Scientist: The site on the bacterial transcriptional regulator MraZ mixes exposed hydrophobic side chains with charged ones, many of them acidic. How does a small protein cover the greasy parts while accommodating the charges?

The target sequence is: MEEPRMVNSFVGNYTCTLDSKGRIMVPAKFRHAIPSELKETLIISKGKDNCLNLYPMSHWNMIMKELSSLEPGPKRRNLVRFYSDTSHQVNIDRSGRIAIPANYLEMLGKPKRVVVVGALTYMEIWDPDSYEKMREEAARTYMESDWEF

The starting minibinder, 91 residues long, is: MAFLSPSEERLMIYLLYLIELIESEDDIDFRVFIFFLIQNATKEEIRRLLRFLKKNRKNPKAREYYRVFRRKIREAAEKNGDFAGFFDDDQ

Folding the sequences together gives this model.
Amino acid sequence: MEEPRMVNSFVGNYTCTLDSKGRIMVPAKFRHAIPSELKETLIISKGKDNCLNLYPMSHWNMIMKELSSLEPGPKRRNLVRFYSDTSHQVNIDRSGRIAIPANYLEMLGKPKRVVVVGALTYMEIWDPDSYEKMREEAARTYMESDWEF
Amino acid sequence: MAFLSPSEERLMIYLLYLIELIESEDDIDFRVFIFFLIQNATKEEIRRLLRFLKKNRKNPKAREYYRVFRRKIREAAEKNGDFAGFFDDDQ
């Protein structure tokens, strides 16, 4: 009996064009990082920023495990409702595409292109302008921060 | 920029993501991240990440994440021995 494994690592960013049906090609490098037995199903959800999160099932299962380990109460209940309300299963089709639900595209501002960004254990989908703003803020934080390395 | 080894590049990526988690106070994703690190990062990379958290303990989240990360490592050591002796030289 094997424990759950999170060996996938998503690094890099790729610009992807939305087709007329709201589909994008998941970058090949990211598709190959997903365990073959879990390859067809991903979970798309609203991110904390103006992005979407795209989880492989290995990551999603760990989110659920960590939620179940929280103390019962309002915080856990609100987080469970948040994840349940903001998440949607999507499948990678035979051509390597996912269909982004229309309400999630609305959240991104109905862009013609998106940036798919690796976040190590999952992926993010960004409007390109929002992504560039986020990158500039992250770089500034690193350069100007009080973080001690 | 200076050329980095694969291990140094990986550590930099981990550090940048850890900073993002601290700043966003994303407790769930932090816990998922340390589960990933325990399975995939080298012990030296983990020591460097813990050292970073310890150096930044004025930040309440960095302090909290330091304690959580150490606890998860102890739990992993008790479960299968992978991290035996990991804390012996962290005085």

Colleague: The structures and binding effects here, however plausible, are computed rather than measured. The binder's first helix lies against target Leu120 and the aromatic residues near the target's C-terminus. Its second helix meets target Met6 and the helix spanning His59 to Leu67, while its third helix and the following loop touch the target's tail.

Scientist: What comes of Ser24→Gln/Asp29→Asn/Lys72→Arg, in the binder's first, second and fourth helices?

Colleague: Predicted affinity increases, and this becomes the best design so far. Asp29 only grazes the target, whereas Asn29 hydrogen-bonds to target His59. Position 24 stays peripheral, and Arg72 keeps the lysine's salt bridge with target Glu66. The neutral amide, able to donate and accept hydrogen bonds, may help, but no replacement is isolated.

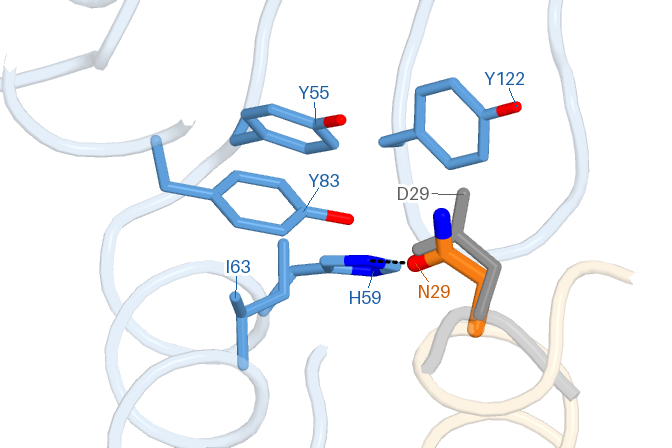
Asp29→Asn near target Tyr55, His59 and Tyr122, with the old side chain gray, the new one orange and target residues blue. In every panel, a dashed line is a polar contact in that particular model; only those that persist from model to model count as bonds in the text.

Scientist: And Tyr17→Phe/Ile28→Met/Asn40→Phe, across the first two helices?

Colleague: The predicted effect is negative, so they are dropped. Phe17 retains the tyrosine's packing and adds target Ala119, and Phe40 settles against target Met6. Met28 keeps target Ile63, Glu66 and Leu67 but loses Leu79, and binder Lys79 loses its salt bridge with target Glu3. Branched isoleucine may fit that patch better than flexible methionine, though any of the replacements could be responsible.

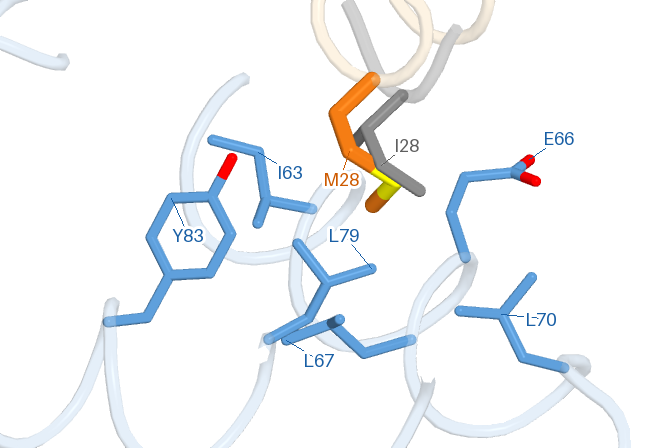
Ile28→Met beside target Ile63, Leu67 and Leu79.

Scientist: What about Glu20→Arg alone, in the first helix?

Colleague: It is predicted to be advantageous and is carried forward. Glu20 sits close to target Asp49 and Glu124, all negatively charged, while Arg20 forms salt bridges with both. The likely explanation is that repulsion becomes attraction.

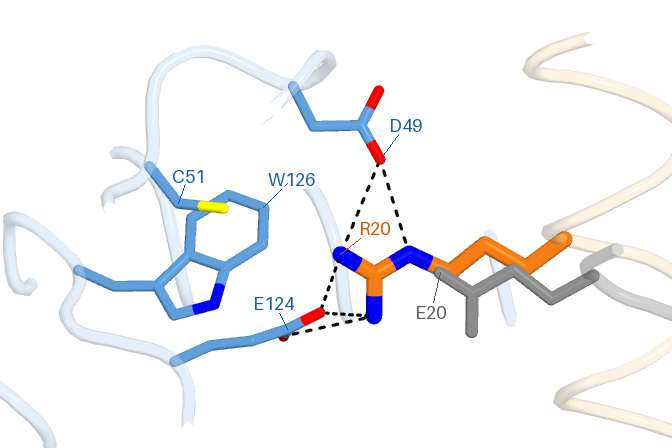
Glu20→Arg beside target Asp49 and Glu124.

Scientist: How does Asn59→His fare, in the binder loop after the third helix?

Colleague: Predicted affinity is essentially unchanged, so the best design so far stands. Either side chain rests against target Trp147, and the ring apparently adds little.

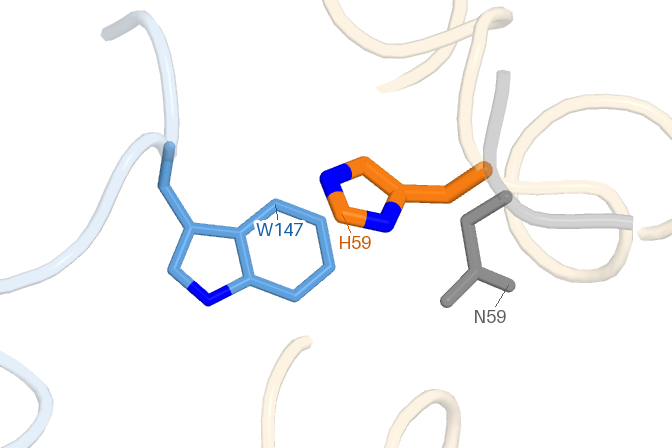
Binder Asn59→His next to target Trp147.

Scientist: And Phe36→Met, in the second helix?

Colleague: It is predicted to be tolerated, without a gain, and is not kept. Methionine preserves the contact with target Thr121 and adds target Met6 and Asn8, but binder Tyr17 and Phe33 come away from target Leu120. These shifts may cancel.

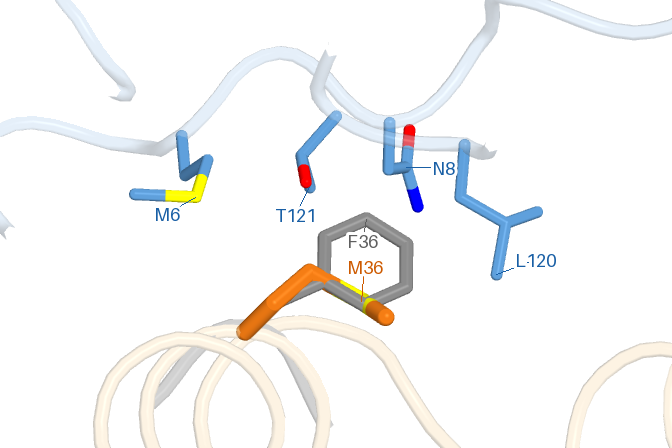
Phe36→Met among target Met6, Asn8, Leu120 and Thr121.

Scientist: Further along that helix, what does Asn40→Glu do?

Colleague: The predicted effect is neutral, and Asn40 stays. Asparagine merely brushes target Met6, and glutamate merely brushes target Asn8, so the position seems to contribute little with either.

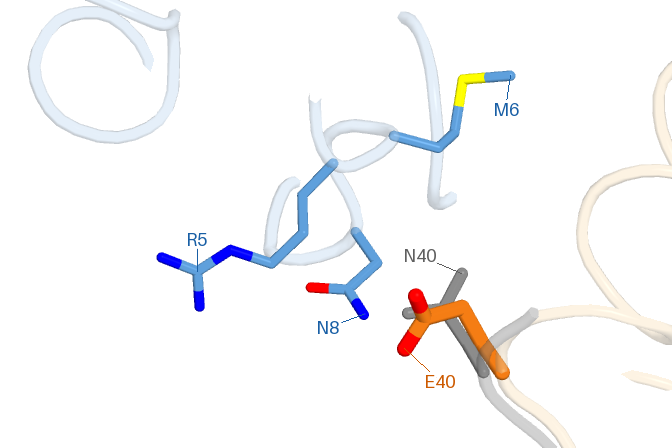
Asn40→Glu near target Arg5, Met6 and Asn8.

Scientist: Suppose that helix carries Val32→Ile/Phe35→Glu/Asn40→Glu.

Colleague: Predicted affinity decreases, and the variant is set aside. Ile32 touches target His59, Met62 and Ile63 just as valine does, and Glu40, neutral alone, has no lasting contact. Glu35 still meets target Met62, but offers a carboxylate where an aromatic ring covered a hydrophobic side chain. That is a plausible cost, though the larger Ile32 could also matter. Elsewhere, binder Asp27 loses its salt bridge with target Lys75.

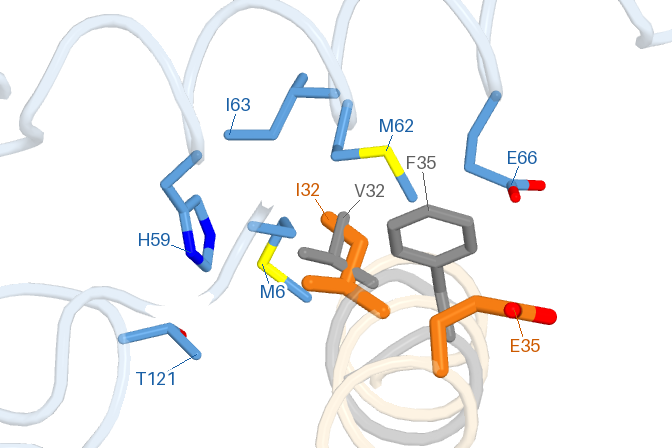
Val32→Ile/Phe35→Glu facing target His59, Met62, Ile63 and Glu66.

Scientist: What follows from Glu23→Lys/Asp27→Glu/Gln39→Phe, in the first two helices?

Colleague: Predicted binding stays about level, so none is retained. Position 23 trades a hydrogen bond to target Trp147 for packing against target Glu137. Glu27 preserves the salt bridge with target Lys75, and position 39 goes from marginal contact to nothing steady. Binder Leu11 takes over from Ile19 against target Trp147 and Phe149, which looks like an even exchange.

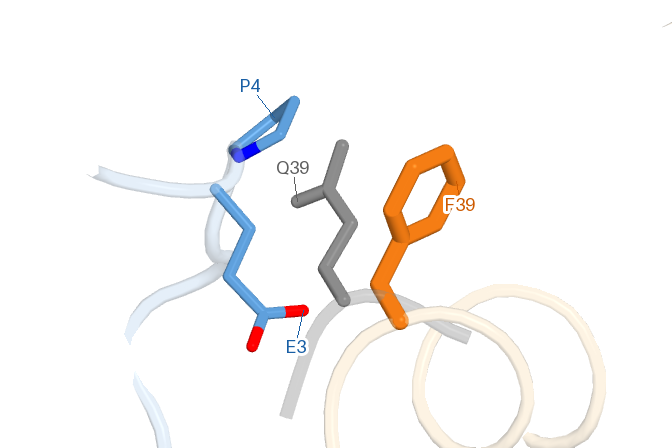
Gln39→Phe near target Glu3 and Pro4.

Scientist: And Arg31→Lys/Phe35→Glu/Ile46→Val, in the second and third helices?

Colleague: The combination is predicted to be damaging and is discarded. Position 31 still lies against target Glu66, and position 46 has no steady contact either way. Glu35 remains on target Met62 but brings negative charge near target Glu66, which loses its salt bridge with binder Arg72. Both variants containing Glu35 fare worse, suggesting that an acid suits this spot poorly, although it is not isolated in either.

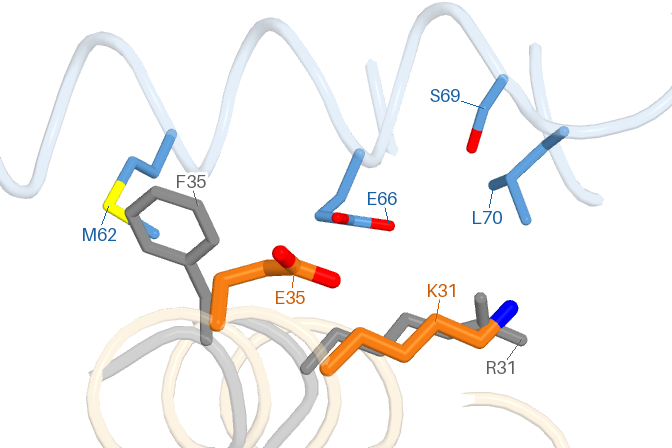
Arg31→Lys/Phe35→Glu beside target Met62 and Glu66.

Scientist: What about Arg20→Lys/Phe33→Leu/Lys55→Arg, spread over the first three helices?

Colleague: These are predicted to be tolerated but bring no advance, so they are left out. Lys20 keeps the salt bridge with target Glu124, though not Asp49. Leu33 only skims target Leu120, which binder Phe36 now contacts. Arg55, like lysine, lies against target Phe149 and hydrogen-bonds to its backbone. Preserving charge and hydrophobic character seems sufficient here.

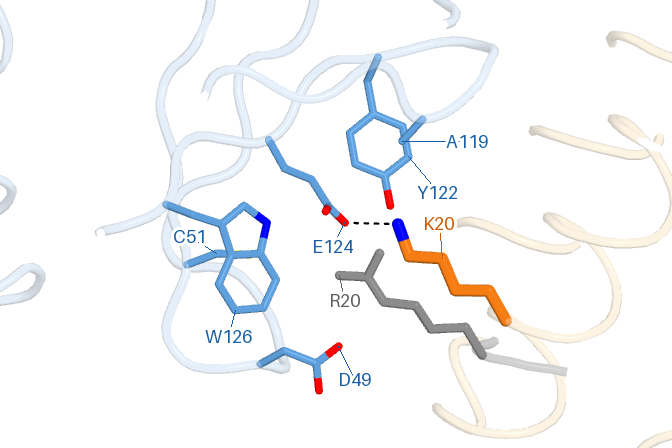
Arg20→Lys near target Asp49 and Glu124.

Scientist: How does Phe35→Tyr compare, in the second helix?

Colleague: Predicted affinity hardly moves, and Phe35 remains. Tyrosine keeps the ring on target Met62, adds packing with target Glu3 and Met6, and hydrogen-bonds to the Glu3 backbone. Either aromatic appears to serve, and the contacts do not explain why the additions bring no benefit.

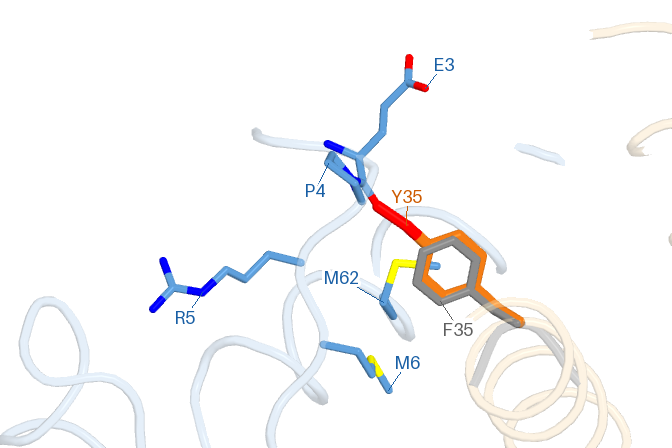
Phe35→Tyr with target Glu3, Met6 and Met62.

Scientist: In the same helix, what of Asn29→Asp/Gln39→Asn/Asn40→Glu?

Colleague: Here the predicted effect is negative, leaving the best design so far unchanged. Asp29 gives up the hydrogen bond to target His59, while its binder neighbors Asp27 and Ile28 lose target Lys75 and Leu79, respectively. Positions 39 and 40 are marginal before and after. That points toward position 29, consistent with the earlier gain that included Asn29, but does not prove it.

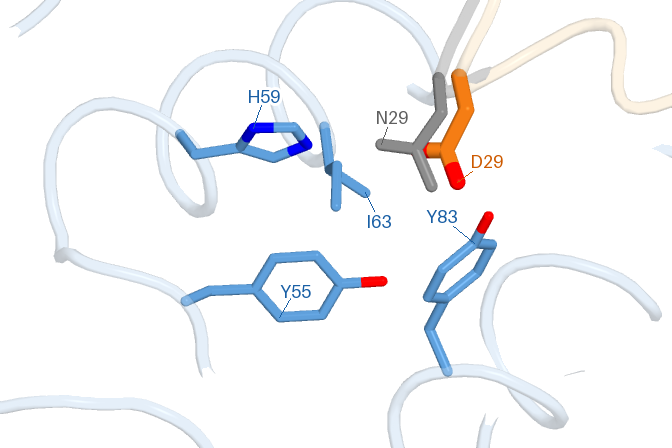
Asn29→Asp near target Tyr55, His59 and Ile63.

Scientist: And Asp26→Ile/Ile28→Gly/Asn29→Asp, where the loop enters the second helix?

Colleague: Predicted affinity decreases sharply, and the variant is rejected. The binder can no longer be placed reliably, so only the old contacts are informative: Asp26 against target Lys48, Asn29 bonded to target His59, and Ile28 among target Ile63, Leu67, Leu70 and Leu79. Glycine removes that hydrophobic side chain and tends to destabilize helices, which could compound the other changes.

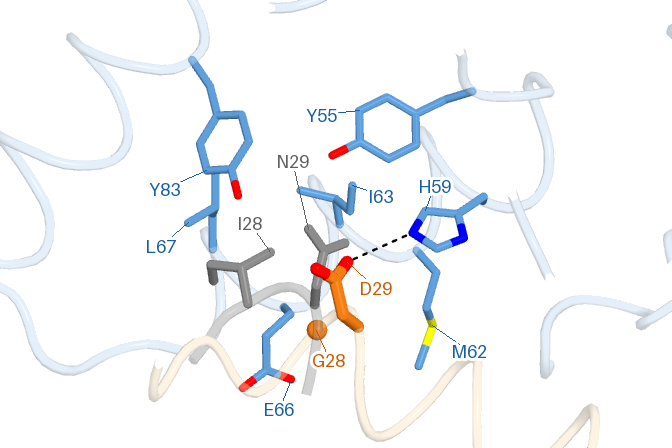
Ile28→Gly/Asn29→Asp with target His59, Ile63, Leu67 and Tyr83.

Scientist: What does Lys55→His do, in the third helix?

Colleague: There is no appreciable predicted effect, and lysine is retained. Its packing and backbone hydrogen bond with target Phe149 give way to a glancing touch, suggesting that those contacts are dispensable.

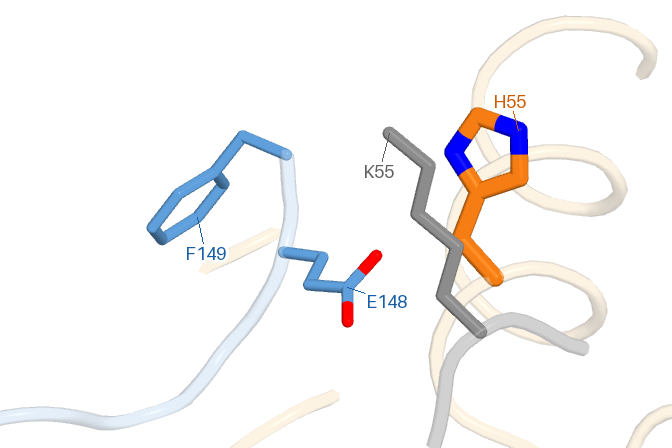
Lys55→His beside target Glu148 and Phe149.

Scientist: How about Glu23→Leu/Asn56→Asp/Asn59→His, in the first helix and the loop after the third?

Colleague: The predicted effect is positive, making this the best design so far. Glu23's hydrogen bond to target Trp147 is replaced by leucine packing against target Met134, Glu137 and Ala138. Binder positions 56 and 59 release the target's tail, whose Trp147 and Phe149 leave binder Ile19 and settle near binder Leu4, Glu8 and Leu11. Arg20 loses target Asp49 but keeps Glu124. His59 alone was neutral, and a similar tail shift accompanied Lys23 without benefit, so leucine covering nonpolar helix surface is an appealing explanation. Still, Asp56 or the combination could contribute.

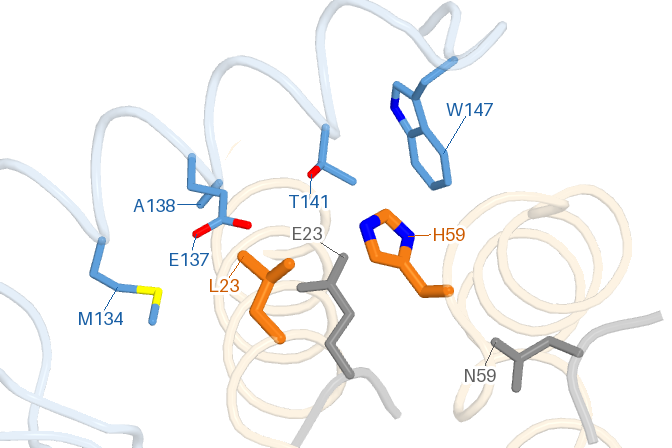
Glu23→Leu/Asn59→His with target Met134, Glu137, Ala138, Thr141 and Trp147.

Scientist: And Leu11→Arg/Ile19→Leu/Arg20→Phe, all in the first helix?

Colleague: That is predicted to be severely damaging and is not adopted. Arg11 loses leucine's contacts with target Trp147 and Phe149, and Leu19 loses isoleucine's with target Ala138, Thr141 and Tyr142. Phe20 lies against target Glu137, Ala138 and Thr141 but cannot form the salt bridge with Glu124. Losing hydrophobic packing and charge pairing together probably explains the drop, though their shares cannot be separated.

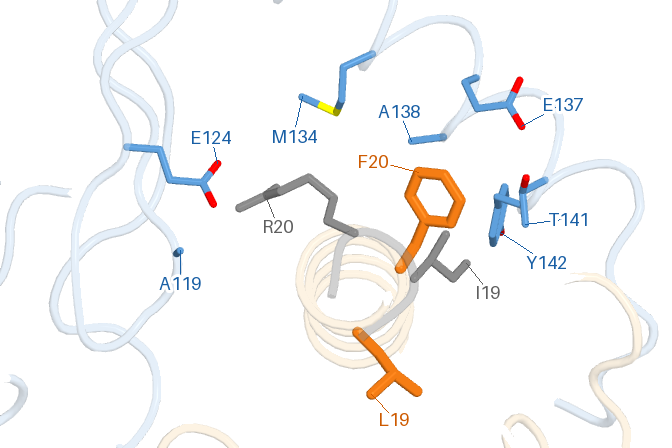
Ile19→Leu/Arg20→Phe near target Glu124, Ala138, Thr141 and Tyr142.

Scientist: Which design comes out best overall?

Colleague: The one carrying Glu20→Arg/Glu23→Leu/Ser24→Gln/Asp29→Asn/Asn56→Asp/Asn59→His/Lys72→Arg. Its predicted binding is far better than the starting design's, and its interface is modelled with confidence.

Its sequence is: MAFLSPSEERLMIYLLYLIRLILQEDDINFRVFIFFLIQNATKEEIRRLLRFLKKDRKHPKAREYYRVFRRRIREAAEKNGDFAGFFDDDQ

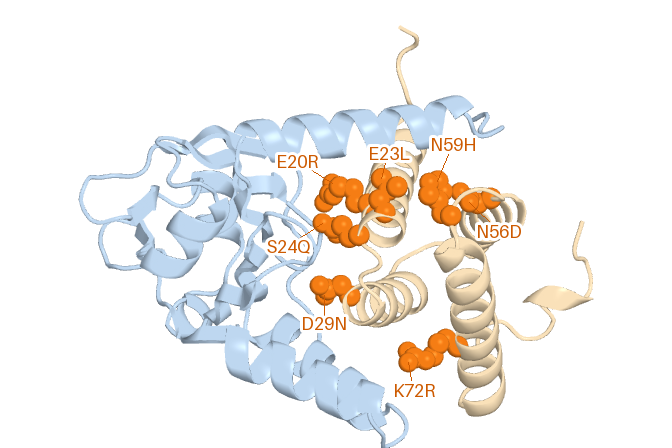
The whole final complex, with the target pale blue, the binder pale orange and side chains that differ from the start as orange spheres.

Scientist: So what does this target want from a binder?

Colleague: The predictions most directly favor a positive side chain at binder position 20, facing target Glu124, with lysine apparently able to stand in for arginine. Evidence from combined replacements supports hydrophobic residues along the same helix: Leu11 against target Trp147 and Phe149, and Ile19 and Leu23 along the target helix from Met134 to Tyr142.

On the binder's second helix, they favor Ile28 in the patch around target Ile63, Leu67 and Leu79, a neutral hydrogen-bonding Asn29 beside target His59, and an aromatic ring at position 35 over target Met62, with Val32 packed alongside. Binder positions 36, 40, 55 and 59 each tolerate the single replacement tried.

The predictions argue against an acid at binder position 20 and, less directly, at 29 and 35. They also discourage stripping away the side chain at 28 or disrupting the first helix's packing and salt bridge together. Extra contacts alone do not reliably raise predicted affinity, and matching the local charge and hydrophobicity appears to matter more.